A tyrosine on one of the target's helices marks this site, with several binder side chains gathered around it. The target is a DAGKc domain-containing protein from Chloroflexota, possibly just one domain of it. All structures and outcomes here are computed rather than measured, and real binding may differ.

Target sequence: MTRYKIILNPTAGKGNGLKVRPDIEAALKKYNLDFDVDLTGYPEHATELAIKAAEEGFDVVVAAGGDGTANEVINGLMKYKQTHKKYPTLT

Starting minibinder, 91 residues: SLAEKIMNDFSLGKIKAFTAEEIAKIKTEESYEKAMRKLVKENYGDDPEIEKVLEKALKKGGLWIFIIRTPKKEEEEEIPAIPIPLSLLLQ

Structure prediction before any mutation:
Amino acid sequence: MTRYKIILNPTAGKGNGLKVRPDIEAALKKYNLDFDVDLTGYPEHATELAIKAAEEGFDVVVAAGGDGTANEVINGLMKYKQTHKKYPTLT
Amino acid sequence: SLAEKIMNDFSLGKIKAFTAEEIAKIKTEESYEKAMRKLVKENYGDDPEIEKVLEKALKKGGLWIFIIRTPKKEEEEEIPAIPIPLSLLLQ
Repeated sequence: MTRYKIILNPTAGKGNGLKVRPDIEAALKKYNLDFDVDLTGYPEHATELAIKAAEEGFDVVVAAGGDGTANEVINGLMKYKQTHKKYPTLT
Repeated sequence: SLAEKIMNDFSLGKIKAFTAEEIAKIKTEESYEKAMRKLVKENYGDDPEIEKVLEKALKKGGLWIFIIRTPKKEEEEEIPAIPIPLSLLLQ
């Protein structure tokens, strides 16, 4: 089962980001997706949450909070990839 | 729904997605709309009914969410990502 981590910035749209949380959850439940939700609380928090999601075995991260939140998530997943690239293909 | 199909196909690796780096470089609603149209055309062709559903959602406007795969394998060079308008998700 694919595991989704939703990383939501509740202050997106000048504080309106939290209002869309129930709508997002309802849609994902309607799609029968396996998901969990984390809220960001400070700058670069989405980066930390994305790293933790990768470490915990989540397959997909959903950045909900605009391009800033998306960039933080992307940065986190790139850091995770780099620190877990220990054994390149050997011949 | 279109959003459900896209998310399922993405999670199964059945979709030609963007890289996270490509998504991080685009910053405007117009560029997200262009990306979404390209993604739908490349993966589902010129289906008039899919196109009508997508254009209805794009005309509504609103927030965008970003769906990003976690890196899981040592050979993974890029991180796949797609933008989805919230209006499509909530249809």

That tyrosine, target Tyr31, meets the binder's first and last helices. A binder strand also pairs with the target's backbone at Val61 and Ala63. Each design makes one or more swaps in the incumbent, the best binder so far.

## Design 1: Thr70 to Val

Consider Thr70 to Val. This loop threonine rests against target Ala54 and Asp59 and hydrogen-bonds to the backbone of Phe58 and Asp59. Relative to the incumbent, predicted affinity is neither raised nor lowered, so Thr70 stays. Valine keeps the backbone-to-backbone bond with Asp59 and adds packing against target Phe58, Val60 and Leu77, which may offset the lost polar contacts.

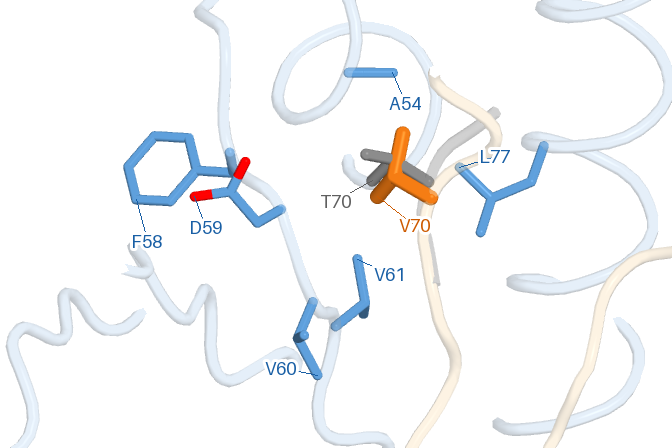
Thr70 to Val, with the old side chain in gray, the new one in orange, and target residues including Ala54, Asp59 and Val60 in blue. Each close-up shows one of several predicted models, with close polar atoms joined by dashes; the description keeps to bonds found in a majority of the models.

## Design 2: Ile65 to Leu

Ile65, on the binder's strand, touches target Val62 and Ala64. Leucine, when placed here, favorably shifts predicted binding, and this design becomes the incumbent. It touches the same two residues, while binder Leu63 and Phe66 gain contacts with target Gly65 and Gly66. Moving the side chain's branch away from the backbone may help the strand settle.

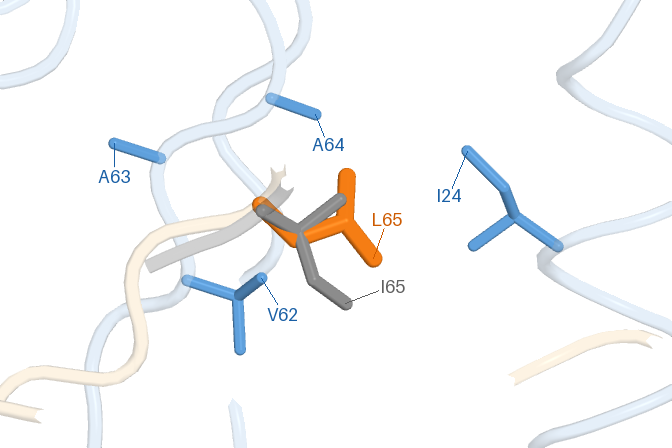
Ile65 to Leu, with target Ile24, Val62, Ala63 and Ala64.

## Design 3: Ile68 to Phe

Strand residue Ile68 bonds to the backbone of target Val61 and lies against Val73, Ile74 and Leu77. For Ile68 to Phe, modelled binding is steady, and the swap is not kept. The ring has the same partners, suggesting that this nonpolar patch accepts either shape.

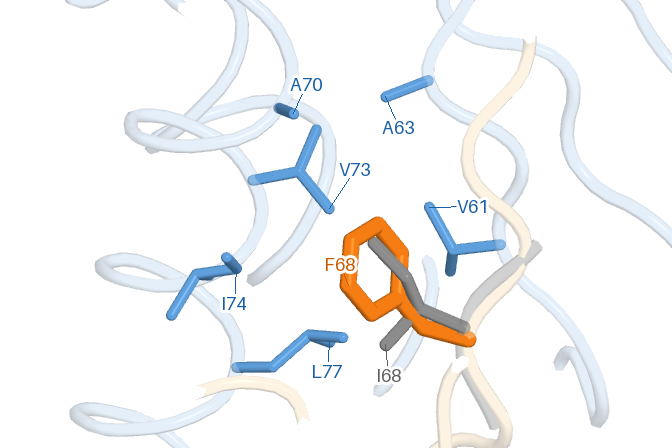
Ile68 to Phe, with target Val61, Val73, Ile74 and Leu77.

## Design 4: Leu89 to Gln

Leu89, in the binder's last helix, contacts target Ile24, Ala27 and Tyr31, and its backbone hydrogen-bonds to that tyrosine. The computed verdict on Leu89 to Gln: a large loss. Glutamine finds no lasting partner, and binder Met7 also loses Tyr31. A polar amide probably cannot replace leucine against this greasy helix face. Leu89 stays.

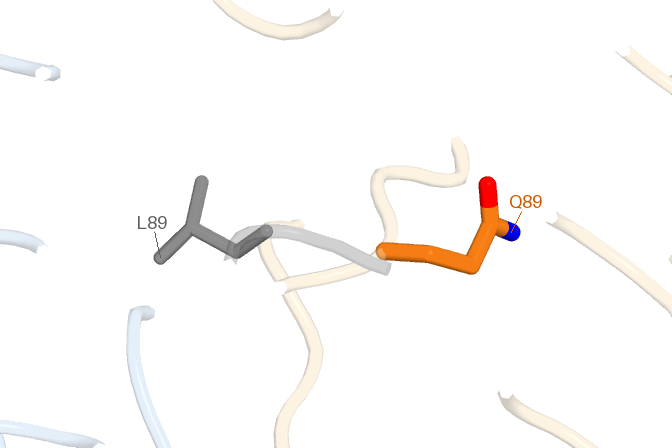
Leu89 to Gln, with the old binder laid onto the new pose and no target residue near enough to draw.

## Design 5: Glu4 to Lys, Asn8 to Leu, Ile68 to Phe

In the binder's first helix, Glu4 leans on target Tyr31 and Asn8 grazes Leu33. Binder Ile68 covers target Val73, Ile74 and Leu77. The binder with all three swaps is predicted to outbind the incumbent, and replaces it.

Each new residue keeps its predecessor's partners, so the contacts do not explain the gain. Phe68 alone is neutral, which points to one or both helix swaps, possibly acting together with the ring.

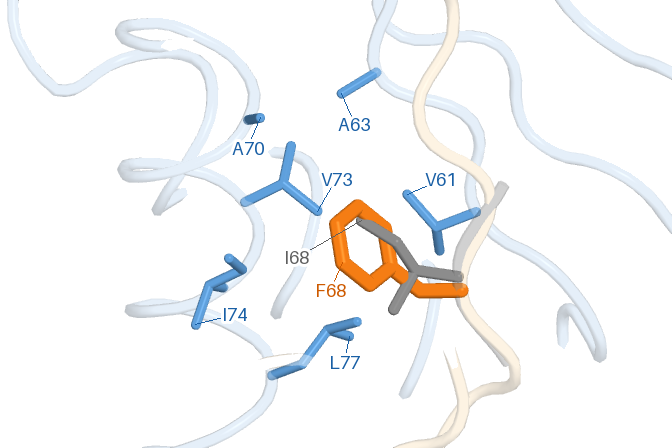
Ile68 to Phe, with target Ala70, Val73, Ile74 and Leu77.

## Design 6: Leu8 to Ile, Glu74 to Met, Leu90 to Val

Binder Leu8 brushes target Leu33, loop residue Glu74 has no regular partner, and binder Leu90 touches target Asp23. Predicted affinity with these swaps is essentially unaltered, and none is kept. Ile8 skims target Tyr4 and Leu33, Met74 stays unengaged, and Val90 still reaches Asp23. These look like tolerant, peripheral positions.

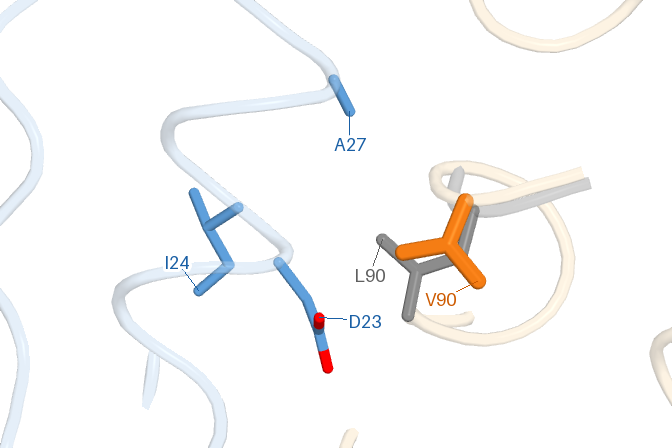
Leu90 to Val, with target Asp23, Ile24 and Ala27.

## Design 7: Ile23 to Phe

Consider Ile23 to Phe, at a position in the binder's second helix with no persistent target contact. Predicted affinity is lowered, and the incumbent stands. Phenylalanine does not engage the target either, so direct contacts offer no explanation. The larger ring may disturb the binder's own packing.

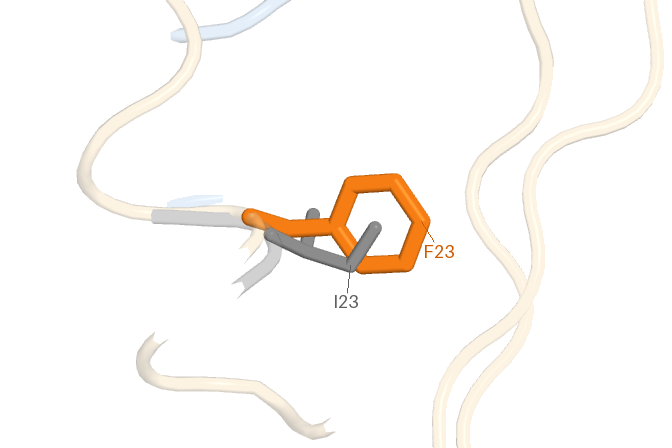
Ile23 to Phe, with no target residue close enough to show.

## Design 8: Leu65 to Thr, Phe68 to Ile, Ile79 to Trp

Binder Leu65 meets target Val62 and Ala64, Phe68 meets target Val73, Ile74 and Leu77, and loop residue Ile79 meets target Leu77 and Met78. These swaps, when placed in the incumbent, unfavorably shift modelled binding and are dropped.

Thr65 loses Val62 and Ile68 loses Val73, while Trp79 adds target Lys81. Binder Leu89 also loses its packing against the target helix. Thinner nonpolar coverage is a plausible cause, but no single swap can be blamed.

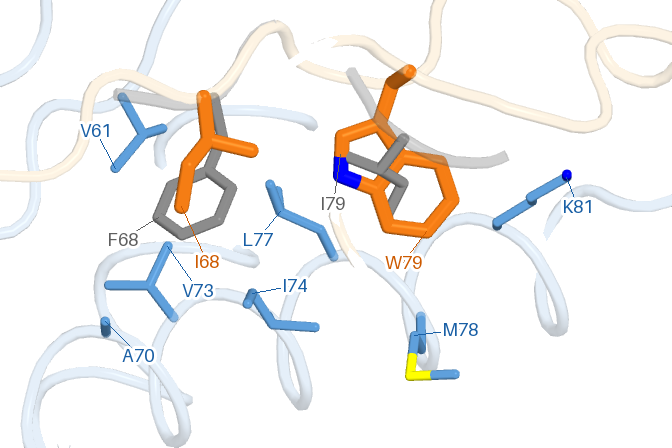
Phe68 to Ile and Ile79 to Trp, with target Val73, Ile74, Leu77, Met78 and Lys81.

## Design 9: Phe10 to Leu

Phe10, in the binder's first helix, has no consistent target partner. For Phe10 to Leu, predicted binding is lower, so Phe10 stays. Leucine likewise has no partner, but binder Met7 loses target Tyr31. The ring may help position this helix from within the binder.

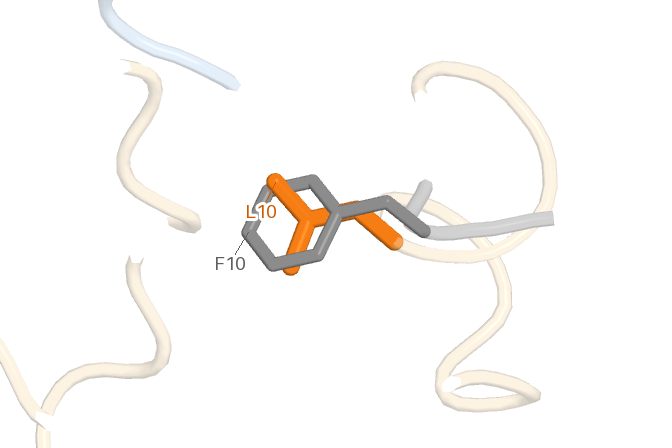
Phe10 to Leu, with no target residue within drawing distance.

## Design 10: Thr70 to Val

Binder Thr70 still touches target Ala54 and Asp59 and bonds to the backbone of Phe58 and Asp59. The computed verdict on valine in this newer background: neutral, and it is not kept. Valine retains the backbone pairing with Asp59 and adds target Val60 and Tyr80, while binder Pro71 loses target Leu77 and Tyr80. Gains and losses again seem to cancel.

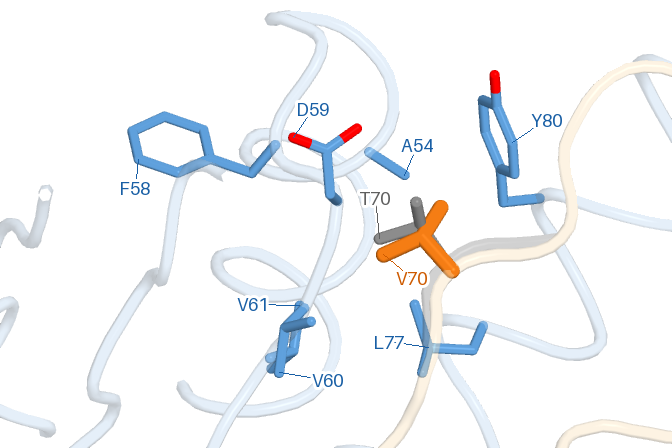
Thr70 to Val, with target Ala54, Asp59, Val60 and Tyr80.

## Design 11: Met7 to Gln, Ala20 to Arg, Lys72 to Met

Binder Met7 nestles among target Tyr4, Leu28 and Tyr31. Ala20, in the binder's second helix, touches target Ile74, and binder loop residue Lys72 has no stable contact. The binder with these swaps is expected to underperform the incumbent by a wide margin, and is set aside.

Gln7 hydrogen-bonds to Tyr4 but leaves Leu28 and Tyr31. Arg20 adds a hydrogen bond to target Asn75, and Met72 remains free. The new bonds probably fail to repay the lost nonpolar packing, though the swaps are not tested separately.

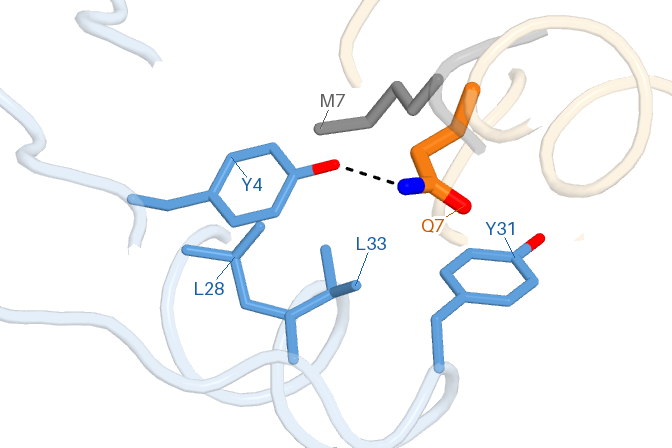
Met7 to Gln, with target Tyr4, Leu28, Tyr31 and Leu33.

## Design 12: Leu65 to Tyr, Phe68 to Trp, Arg69 to Lys

All three sit on the binder's strand. Leu65 contacts target Val62 and Ala64, Phe68 contacts target Val73, Ile74 and Leu77, and Arg69 grazes target Asp59, Val60 and Leu77. Predicted affinity for this set is severely compromised, and the incumbent holds.

Tyr65 now reaches target Ile24, Trp68 adds target Ala63 and Ala70, and Lys69 stays marginal. Meanwhile, binder Leu89 loses target Ile24 and Ala27, and binder Met7 loses Tyr31. The bulkier rings may make their new contacts at the expense of the binder's helices.

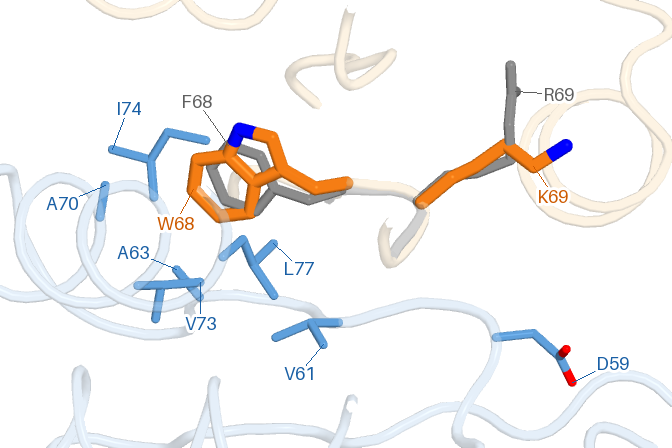
Phe68 to Trp and Arg69 to Lys, with target Asp59, Ala63, Ala70, Val73, Ile74 and Leu77.

## Design 13: Leu65 to Pro

Consider Leu65 to Pro, at the strand position over target Val62 and Ala64. Modelled affinity is sharply lowered, and Leu65 stays. Proline only skims target Val62, Ala63 and Ala64, and binder Leu89 again loses Ile24 and Ala27. With its short reach, constrained backbone and missing amide hydrogen, proline probably both weakens the packing and distorts the strand.

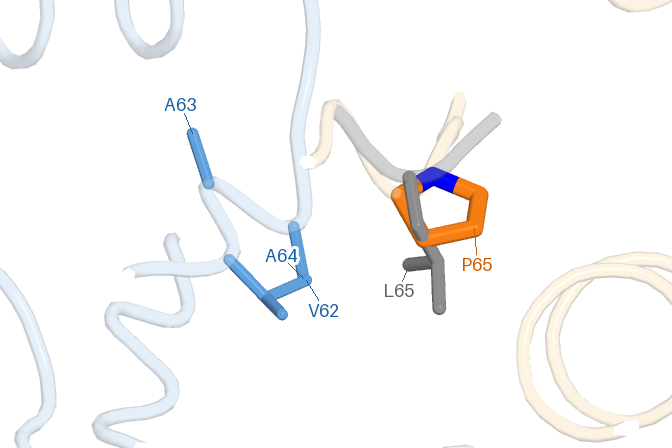
Leu65 to Pro, with target Val62, Ala63 and Ala64.

## Design 14: Ile15 to Leu

Ile15 lies in a binder loop without sustained target contact. Leucine, when placed here, leaves predicted binding about where it was and is not adopted. It also stays off the target, so the conservative swap probably changes little.

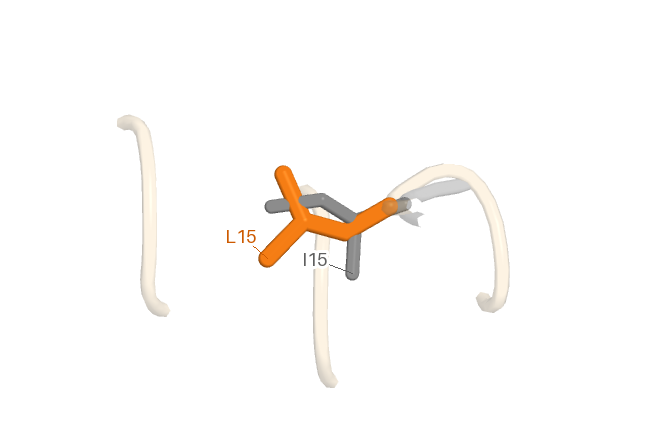
Ile15 to Leu, with no target residue near enough to appear.

## Design 15: Glu77 to Ile

Binder loop residue Glu77 forms a salt bridge with target Lys85, and its backbone hydrogen-bonds to Lys81. For Glu77 to Ile, computed binding is steady, and Glu77 remains. Isoleucine keeps the backbone bond and gives up the salt bridge. That charge pair may be worth little, as is common where water competes.

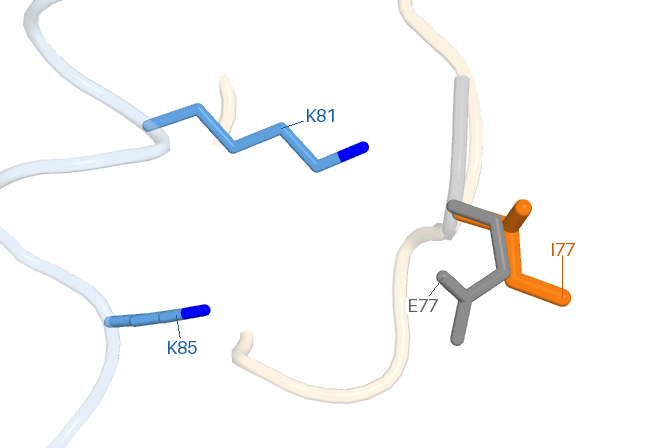
Glu77 to Ile, with target Lys81 and Lys85.

## Design 16: Lys4 to Arg

Binder Lys4 lies against target Tyr31. The predicted verdict on Lys4 to Arg: neutral, so lysine stays. Arginine keeps the contact and adds a hydrogen bond to the tyrosine's backbone, without evident benefit. Either long side chain seems able to cover this spot.

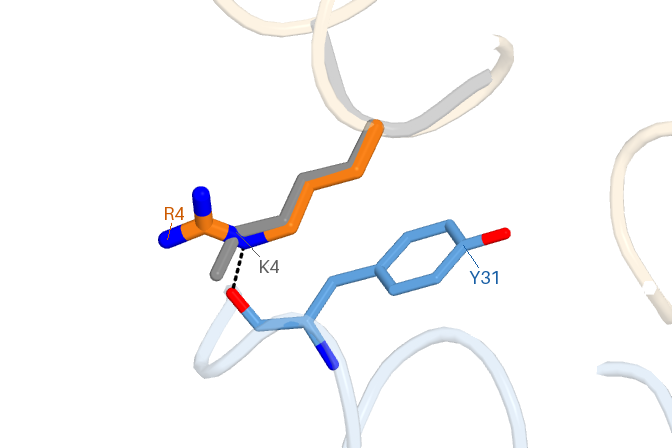
Lys4 to Arg, with target Tyr31.

## The final design and what the target wants

Design 5 is the best overall, with a confidently modelled interface and better predicted binding than the start. It carries Glu4 to Lys, Asn8 to Leu, Ile65 to Leu and Ile68 to Phe.

Final sequence: SLAKKIMLDFSLGKIKAFTAEEIAKIKTEESYEKAMRKLVKENYGDDPEIEKVLEKALKKGGLWLFIFRTPKKEEEEEIPAIPIPLSLLLQ

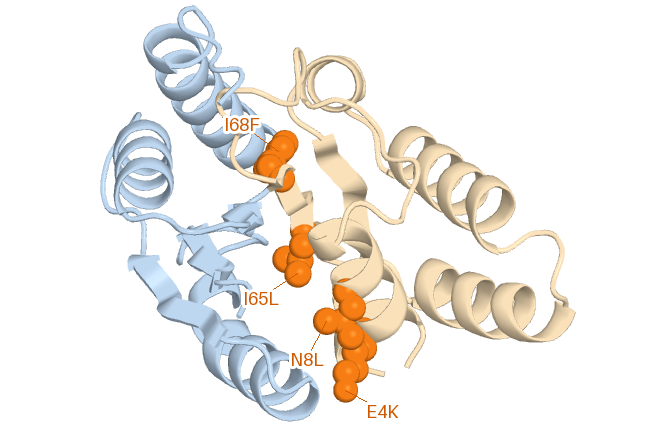
The final complex, with the target in pale blue, the binder in pale orange, and side chains that differ from the start as orange spheres.

The predictions favor a binder strand that pairs with target Ala63 and Val61 through binder positions 66 and 68. Leucine is the best residue tried at 65, and 68 accepts isoleucine or phenylalanine. Around target Tyr31 they favor nonpolar side chains, clearly so for binder Leu89 and probably for Met7. Binder Lys4 and Leu8 are favored as a set with Phe68, and binder Phe10 and Ile23 are worth keeping despite lying off the interface.

Binder positions 15, 70 and 77 tolerate the swaps tried. The predictions argue against proline at 65 and glutamine at 89 and, less certainly, against threonine at 65 or crowding the strand with tyrosine and tryptophan. They prefer designs that keep the strand and both end helices seated together over those that add contacts in one place while loosening another.